# Fitting an antibody to ribosomal protein bS16c

The site on small ribosomal subunit protein bS16c posed a mixed chemical problem. Its helices placed positively charged lysines beside hydrophobic side chains, while the adjoining loops offered backbone groups able to form hydrogen bonds. A binder had to accommodate all of these on one surface. Every structure and binding effect described here was predicted by computation, and none was measured.

Target sequence: MLKLRLKRCGRKKQPFYKIVVMNANSRRDGFAIEELGFYNPLNKTFKINKGRTIYRLKQGVQPTATLIDLLKKVNILTTPNIK

Starting antibody Fv: VH: DVQLQESGPSLVKPSQTLSLTCSVTGDSITKGYWSWIRKFPGNRLEYMGYVIYQGYANYNPSLKSRISITRDTSKNQYYLDLNSVTTEDTATYYCANGHGEYWGQGTLVTVSA VL: DIVLTQSPATLSVTPGNSVSLSCRASQSVDSNLHWYQQKSHESPRLLIKYVSQSLSGIPSRFSGSGSGTDFTLSINSVETEDFGMYFCQQDLDMPFTFGGGTKLEIK

Predicted complex (target, then binder):
Amino acid sequence: MLKLRLKRCGRKKQPFYKIVVMNANSRRDGFAIEELGFYNPLNKTFKINKGRTIYRLKQGVQPTATLIDLLKKVNILTTPNIK
Amino acid sequence: DVQLQESGPSLVKPSQTLSLTCSVTGDSITKGYWSWIRKFPGNRLEYMGYVIYQGYANYNPSLKSRISITRDTSKNQYYLDLNSVTTEDTATYYCANGHGEYWGQGTLVTVSA
Amino acid sequence: DIVLTQSPATLSVTPGNSVSLSCRASQSVDSNLHWYQQKSHESPRLLIKYVSQSLSGIPSRFSGSGSGTDFTLSINSVETEDFGMYFCQQDLDMPFTFGGGTKLEIK
Repeated sequence: MLKLRLKRCGRKKQPFYKIVVMNANSRRDGFAIEELGFYNPLNKTFKINKGRTIYRLKQGVQPTATLIDLLKKVNILTTPNIK
Repeated sequence: DVQLQESGPSLVKPSQTLSLTCSVTGDSITKGYWSWIRKFPGNRLEYMGYVIYQGYANYNPSLKSRISITRDTSKNQYYLDLNSVTTEDTATYYCANGHGEYWGQGTLVTVSA
Repeated sequence: DIVLTQSPATLSVTPGNSVSLSCRASQSVDSNLHWYQQKSHESPRLLIKYVSQSLSGIPSRFSGSGSGTDFTLSINSVETEDFGMYFCQQDLDMPFTFGGGTKLEIK
């Protein structure tokens, strides 16, 4: 099972996240199958490769709740319509 | 062997809701994303939207006020609801997997008084 | 919206000859460009994904090339079974869009 998630990187006092595809069942050494972008939690900025993200979603990669929120911001996902 | 099949009414009156079902066999809809596409008379294709894992979706902005795409994983089916239809919604409706490798046969829906 | 413009609208060819079909995007779609064939009374059939990636079960006479905004589907030595409609499609930004199509017909 592949997941789309944040992977903590950066220095101890300057946390930084990569947006990555990882195997949920294989957690050795935090190996990322693909890096799709980054997220800076201090100023809430981020960048994501939309084309590769769409490709991975088509393959069945499962985004975490945090990634769902980011995917809404880049118009890959949206809120439900009203009836 | 993956197969998709559309089902639903072939005739809908203006202002009603068009409701279609895509039944999927040979794969699970709990992964990937699952699409609805329609073809108008005159060979124009329009991508309507998709639903992904956990039921999140995205839609063509031109349809966003009227469209809903949902799923039922226990039945391995996903659905299209298009509200307030007009004769301009007359088209052949297809369901397809996210990669576009598997498509349903298509179902013609006519919107007429 | 990203507009995909296909040319020519109709392409007449004698079987055995080779042809190229053009798809131009109004802005870059990176590599998120796919080609479909649709024959009368059939569902679309994916021929080429991500510009140039072949698929199992698709004859090797079909190939794709291009980048950014300019894309080409090539059919080497057209066969009678190849006649029908051809569409390009982008899936980079919603709304995902299709081109207007090229009709391939016997000359």

The prefixes H: and L: mark the antibody's heavy and light chains, each numbered sequentially, and residues without a prefix belong to the target. Each round was built on the best design so far and compared with it.

## Round 1

H:Asn58Leu/L:Asp91Trp changed both chains. In CDR-H2, H:Asn58 had hydrogen-bonded to the backbone of Asn75 and Ile76 and packed against Ile76, Leu77 and Thr78. In CDR-L3, L:Asp91 had formed a salt bridge with Lys58.

The result was a large predicted loss, with no reliable binding geometry. Neither replacement could reproduce the original polar interactions, so either might have been responsible.

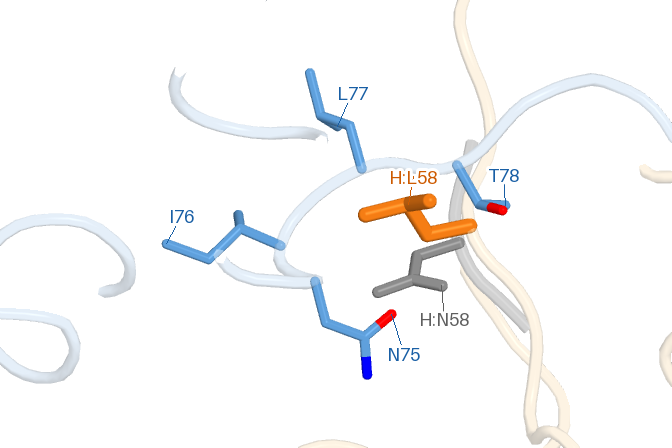
H:Asn58Leu is overlaid on the earlier pose near Asn75 to Thr78, with the old side chain gray, the new one orange and target residues blue. In every panel, a dashed line is a polar contact in that particular model; a bond that most other predictions lack is treated as absent in the text.

## Round 2

H:Asn58Ala/L:Tyr50Trp shortened the same asparagine and enlarged a CDR-L2 ring that had rested against Tyr55.

Computed binding went down sharply, and the model could not place the antibody with confidence. Alanine lacked the amide that had bonded to the target backbone, though the bulkier tryptophan may also have interfered.

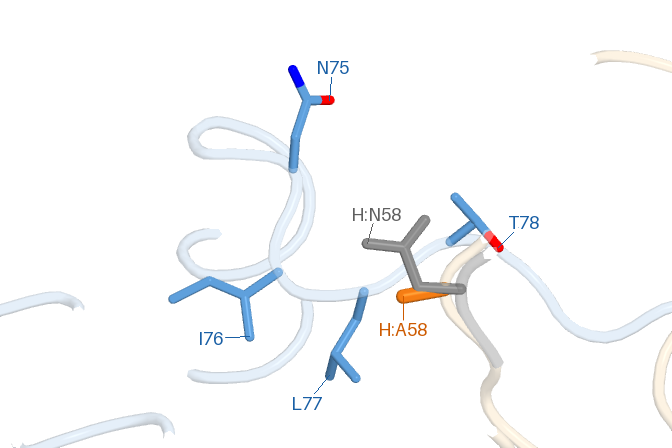
H:Asn58Ala is shown with Asn75, Ile76, Leu77 and Thr78.

## Round 3

H:Lys31Tyr replaced a CDR-H1 lysine that had only grazed Gly60 and Gln62.

Predicted affinity stayed about level, and the edit was not kept. The tyrosine packed against Met1 and Gln62, but these contacts were apparently too peripheral to matter.

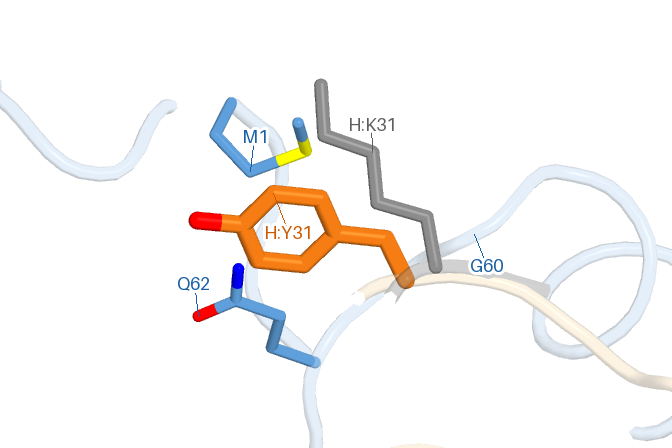
H:Lys31Tyr is shown with Met1, Gly60 and Gln62.

## Round 4

L:Tyr50Phe/L:Asp91Ala removed the hydroxyl from the ring beside Tyr55 and the carboxylate paired with Lys58.

The variant was far less likely to bind, by the model, and had no dependable pose. Since phenylalanine preserved the ring, the missing salt bridge was the likelier cause, although the edits were not separated.

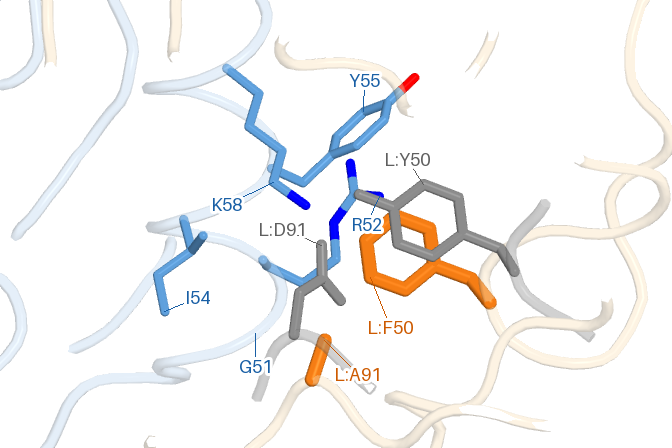
L:Tyr50Phe/L:Asp91Ala is shown with Gly51, Arg52, Ile54, Tyr55 and Lys58.

## Round 5

H:Tyr50Val/H:Tyr59Asn replaced two CDR-H2 tyrosines. H:Tyr50 had hydrogen-bonded to the Ile76 backbone, and H:Tyr59 had lain against Thr78 and Asn81.

Predicted affinity fell steeply. The valine made no lasting contact, the asparagine only brushed Asn81, and H:Asn58 stopped packing against Ile76. New backbone hydrogen bonds to Thr78 and Asn81 did not compensate, suggesting that the shorter side chains left this target loop poorly supported.

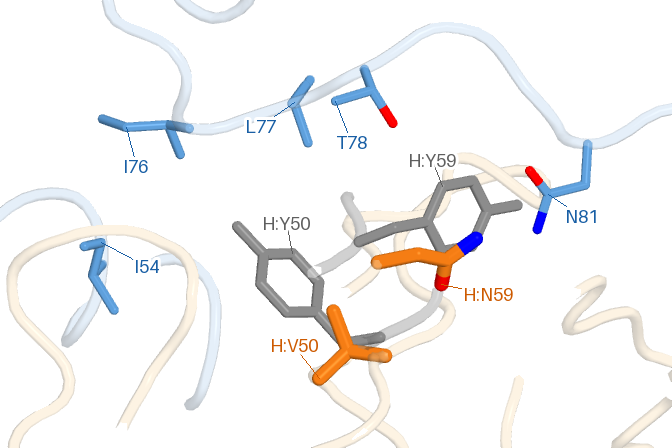
H:Tyr50Val/H:Tyr59Asn is shown with Ile54, Ile76, Leu77, Thr78 and Asn81.

## Round 6

H:Tyr59Ile/H:His99Asn changed the ring beside Thr78 and Asn81, along with a CDR-H3 histidine that had packed against Lys58 and hydrogen-bonded to its backbone.

This design was predicted to bind more weakly. The isoleucine scarcely reached Thr78 and the asparagine scarcely reached Lys58, although H:Ala57 gained a backbone hydrogen bond to Thr78. Losing the flat rings probably cost packing at both sites.

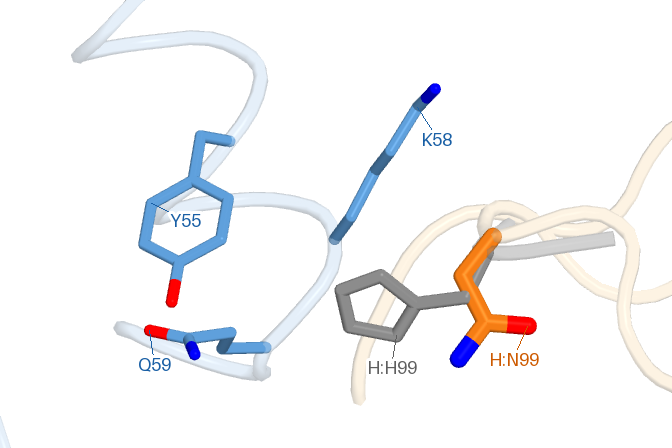
H:His99Asn is shown with Tyr55, Lys58 and Gln59.

## Round 7

H:Asn58Val/H:His99Gln altered the residues that had bonded to the target backbone at Asn75 and Ile76, and at Lys58, respectively.

A large predicted loss followed, leaving the pose uncertain. Like leucine and alanine, valine offered no side-chain hydrogen bonds. The pattern implicated the H:Asn58 amide, but each of those variants carried a second edit.

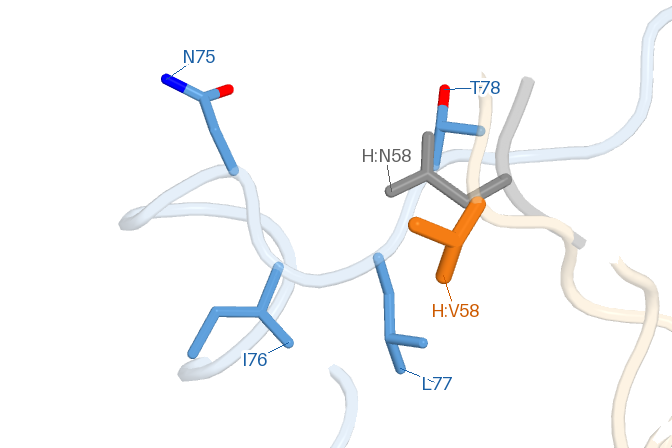
H:Asn58Val is shown with Asn75, Ile76, Leu77 and Thr78.

## Round 8

H:His99Phe exchanged the histidine against Lys58 for a nonpolar ring unable to make its hydrogen bond.

Computed binding went up greatly, and this became the best design so far. The phenylalanine packed against Tyr55, Lys58 and Gln59. L:Tyr50 gained a hydrogen bond to Lys58, while the backbone bonds from H:Gly98 to Lys58 and H:Ile67 to Asn81 disappeared.

Lysine has a long hydrocarbon stem beneath its charged tip. Covering that stem and the neighboring tyrosine was probably worth more than the histidine's hydrogen bond, which would also fit the poor showing of the variants with polar amides here.

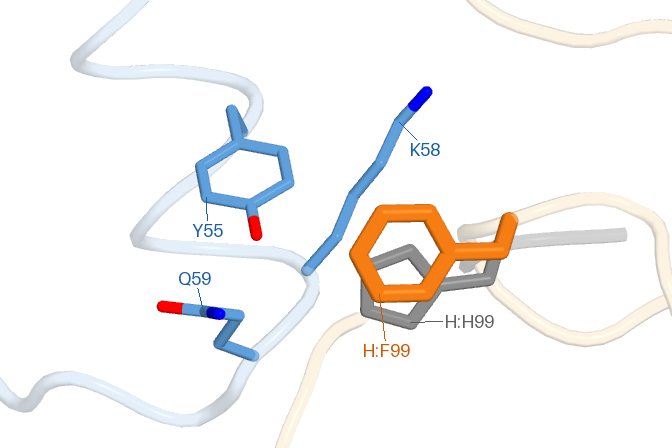
H:His99Phe is shown with Tyr55, Lys58 and Gln59.

## Round 9

H:Tyr33Leu/H:Tyr53Val put smaller aliphatic side chains in CDR-H1 and CDR-H2. H:Tyr33 had packed against Ile54, Leu57 and Lys58, and H:Tyr53 against Gln62.

Predicted affinity rose, and both edits were carried forward with H:Phe99. The leucine packed only against Lys58, and the valine stayed on Gln62. H:Gly98 recovered its backbone bond to Lys58, and L:Phe96 settled against Ile54. Meanwhile, hydrogen bonds from H:Lys64 to Thr78 and L:Tyr50 to Lys58 were lost, as was L:Leu92's packing on Lys50.

Less bulk may have let the helix seat better, but the contacts did not clearly explain the gain, and neither edit could be credited alone.

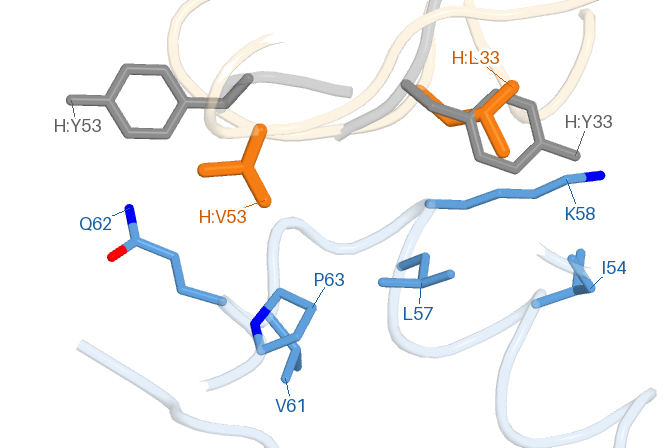
H:Tyr33Leu/H:Tyr53Val is shown with Ile54, Leu57, Lys58, Val61, Gln62 and Pro63.

## Round 10

H:Tyr50Ile/H:Ile52Thr replaced the tyrosine bonded to the Ile76 backbone and an isoleucine packed against Leu77.

The antibody was predicted to bind much more weakly, and no trustworthy pose emerged. Like valine in round 5, isoleucine lacked tyrosine's reach and hydroxyl. Threonine probably also made a poorer partner for the hydrophobic Leu77.

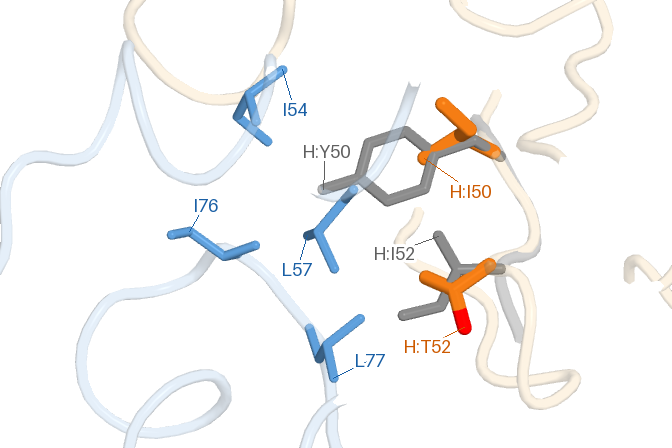
H:Tyr50Ile/H:Ile52Thr is overlaid on the earlier pose near Ile54, Leu57, Ile76 and Leu77.

## Round 11

H:Ile29Lys/L:Ser31Lys added positive charges in CDR-H1 and CDR-L1, where neither original residue had consistently touched the target.

Computed binding was essentially unchanged, so neither edit was kept. The lysines also stayed clear of the target, which likely explained the indifference. Elsewhere, H:Leu33 reached Leu57 and H:Tyr56 reached Pro80, while H:Val53 left Gln62.

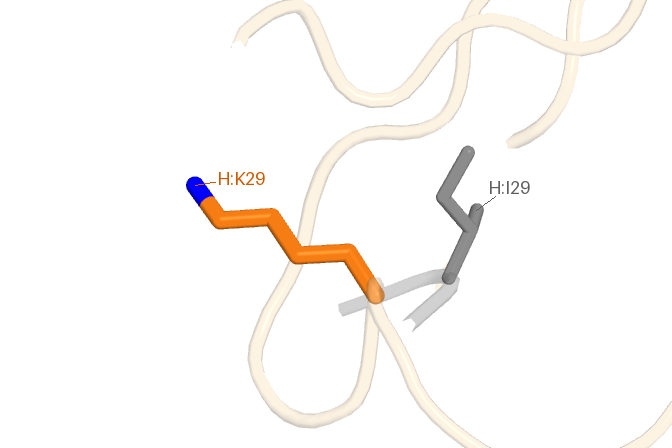
H:Ile29Lys is shown with the old binder overlaid on the new pose and no target residue near enough to draw.

## Round 12

H:Trp34Gln removed a large CDR-H1 ring that had no stable target contact.

Predicted affinity held steady, and the edit was set aside. The glutamine made no contact either, though H:Leu33 met Leu57. Such tryptophans often support the antibody's own core, so this result did not establish that the fold would tolerate the edit.

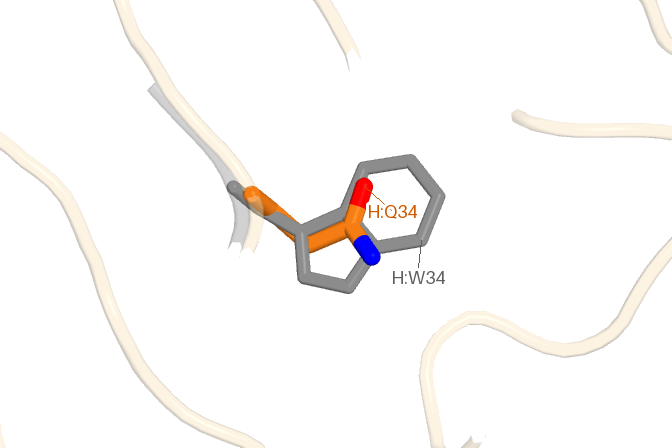
H:Trp34Gln is shown with no target residue near enough to draw.

## Round 13

L:Ser31Lys was tried alone, replacing a serine that had stood apart from the target.

There was no clear predicted gain or loss, and the serine stayed. Although H:Lys64 picked up a backbone hydrogen bond to Asn81, the new lysine found no partner, presumably lying too far away.

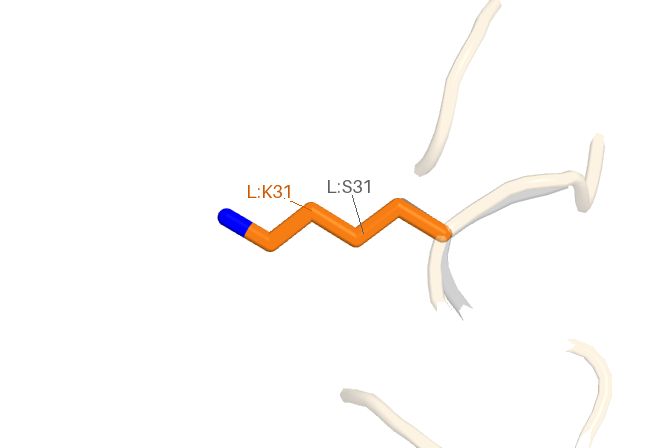
L:Ser31Lys is shown with no target residue close by.

## Round 14

H:Ile29Lys isolated the other edit from round 11, at an isoleucine with no regular target contact.

The variant was about as likely to bind, by the model, and was not retained. The lysine remained off the interface, while H:Leu33 touched Leu57 and H:Gln54 touched Gln62. The neutral result in round 11 therefore did not seem to hide opposing effects.

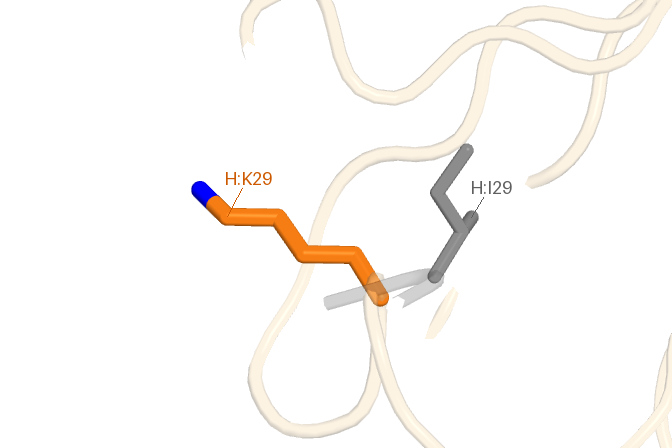
H:Ile29Lys is shown with the old binder overlaid on the new pose and no target residue close by.

## Round 15

H:Lys31Tyr was revisited on the best design so far, where the lysine had lightly brushed Met1, Gly60 and Gln62.

Computed binding hardly moved, and the lysine was kept. The ring packed against Met1 and Gly60, again suggesting that extra contact at this edge added little.

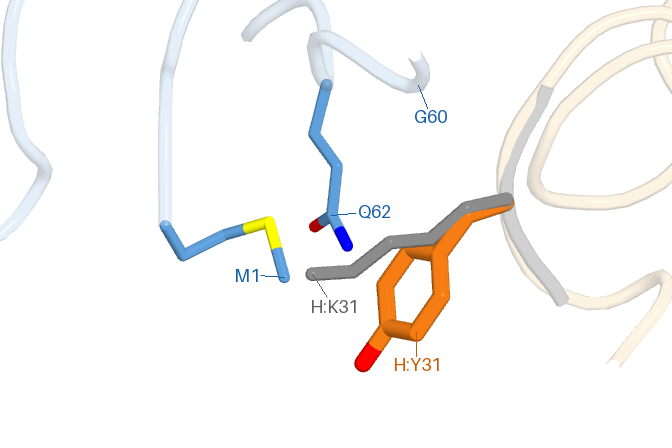
H:Lys31Tyr is shown beside Met1, Gly60 and Gln62.

## Round 16

H:Gly32Ile added a branched side chain at a CDR-H1 position that had skimmed Leu57, Lys58 and Gly60.

Predicted affinity was much the same, so the glycine remained. The isoleucine only grazed Lys58, Gln59 and Gly60. H:Leu33, H:Ile52 and H:Val53 gained packing on Leu57, Pro63 and Gly60, respectively, but H:Tyr56 lost Lys72, and these shifts may have offset one another.

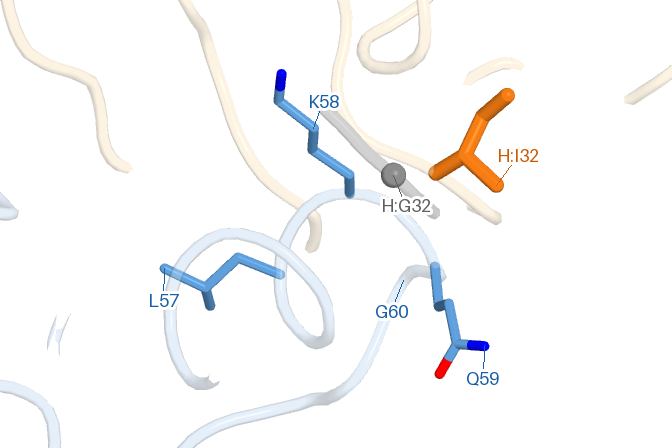
H:Gly32Ile is shown with Leu57, Lys58, Gln59 and Gly60.

## Round 17

H:Asn58Pro/L:Asp93Asn replaced the amide bonded to the Asn75 and Ile76 backbone and neutralized a CDR-L3 aspartate that had formed a salt bridge with Lys50.

Computed binding went down, and the pair was rejected. The proline retained only packing against Leu77, and L:Asn93 held Lys50 through a hydrogen bond instead. H:Tyr59 left Thr78 and H:Val53 left Gln62. New hydrogen bonds from H:Thr30 and H:Gln54 to Gln62, and H:Leu33's contact with Leu57, apparently could not make up for the weakened polar anchors.

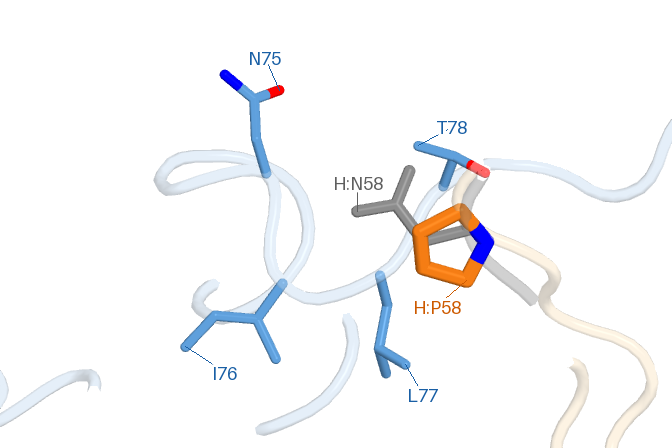
H:Asn58Pro is shown with Asn75, Ile76, Leu77 and Thr78.

## What the predictions favor

The best design overall came from round 9 and carried H:Tyr33Leu/H:Tyr53Val/H:His99Phe. It had a confidently modelled interface and was predicted to bind far more tightly than the starting antibody.

Final sequence: VH: DVQLQESGPSLVKPSQTLSLTCSVTGDSITKGLWSWIRKFPGNRLEYMGYVIVQGYANYNPSLKSRISITRDTSKNQYYLDLNSVTTEDTATYYCANGFGEYWGQGTLVTVSA VL: DIVLTQSPATLSVTPGNSVSLSCRASQSVDSNLHWYQQKSHESPRLLIKYVSQSLSGIPSRFSGSGSGTDFTLSINSVETEDFGMYFCQQDLDMPFTFGGGTKLEIK

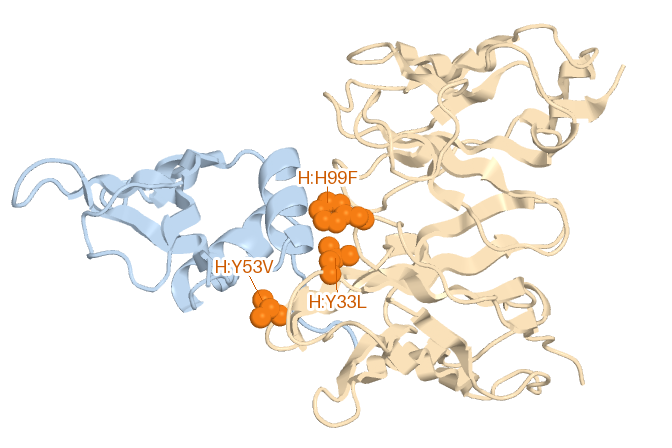
The final complex is shown with the target pale blue, the binder pale orange and the side chains that differ from the start as orange spheres.

On the helix, the predictions favored a nonpolar aromatic ring at H:99, covering Tyr55, Lys58 and Gln59. This was the only gain traced to a single edit. Smaller aliphatic residues at H:33 and H:53 were favored as a pair. They worked alongside L:Tyr50 against Tyr55, L:Phe96 against Ile54, and the negative charges of L:Asp91 and L:Asp93 facing Lys58 and Lys50.

Along the loop from Asn75 to Thr78, the predictions favored keeping H:Tyr50 and H:Asn58 for backbone hydrogen bonds, with H:Ile52 and H:Tyr59 for packing. These preferences, like those for the aspartates, rested on paired edits. H:Tyr56 and the H:Ala57 backbone also engaged the target but were never edited.

The edits to avoid, by the model, were those that stripped away the backbone-binding groups, neutralized the aspartates or put a polar amide at H:99. Adding bulk at the rim or charge away from the interface brought no predicted benefit.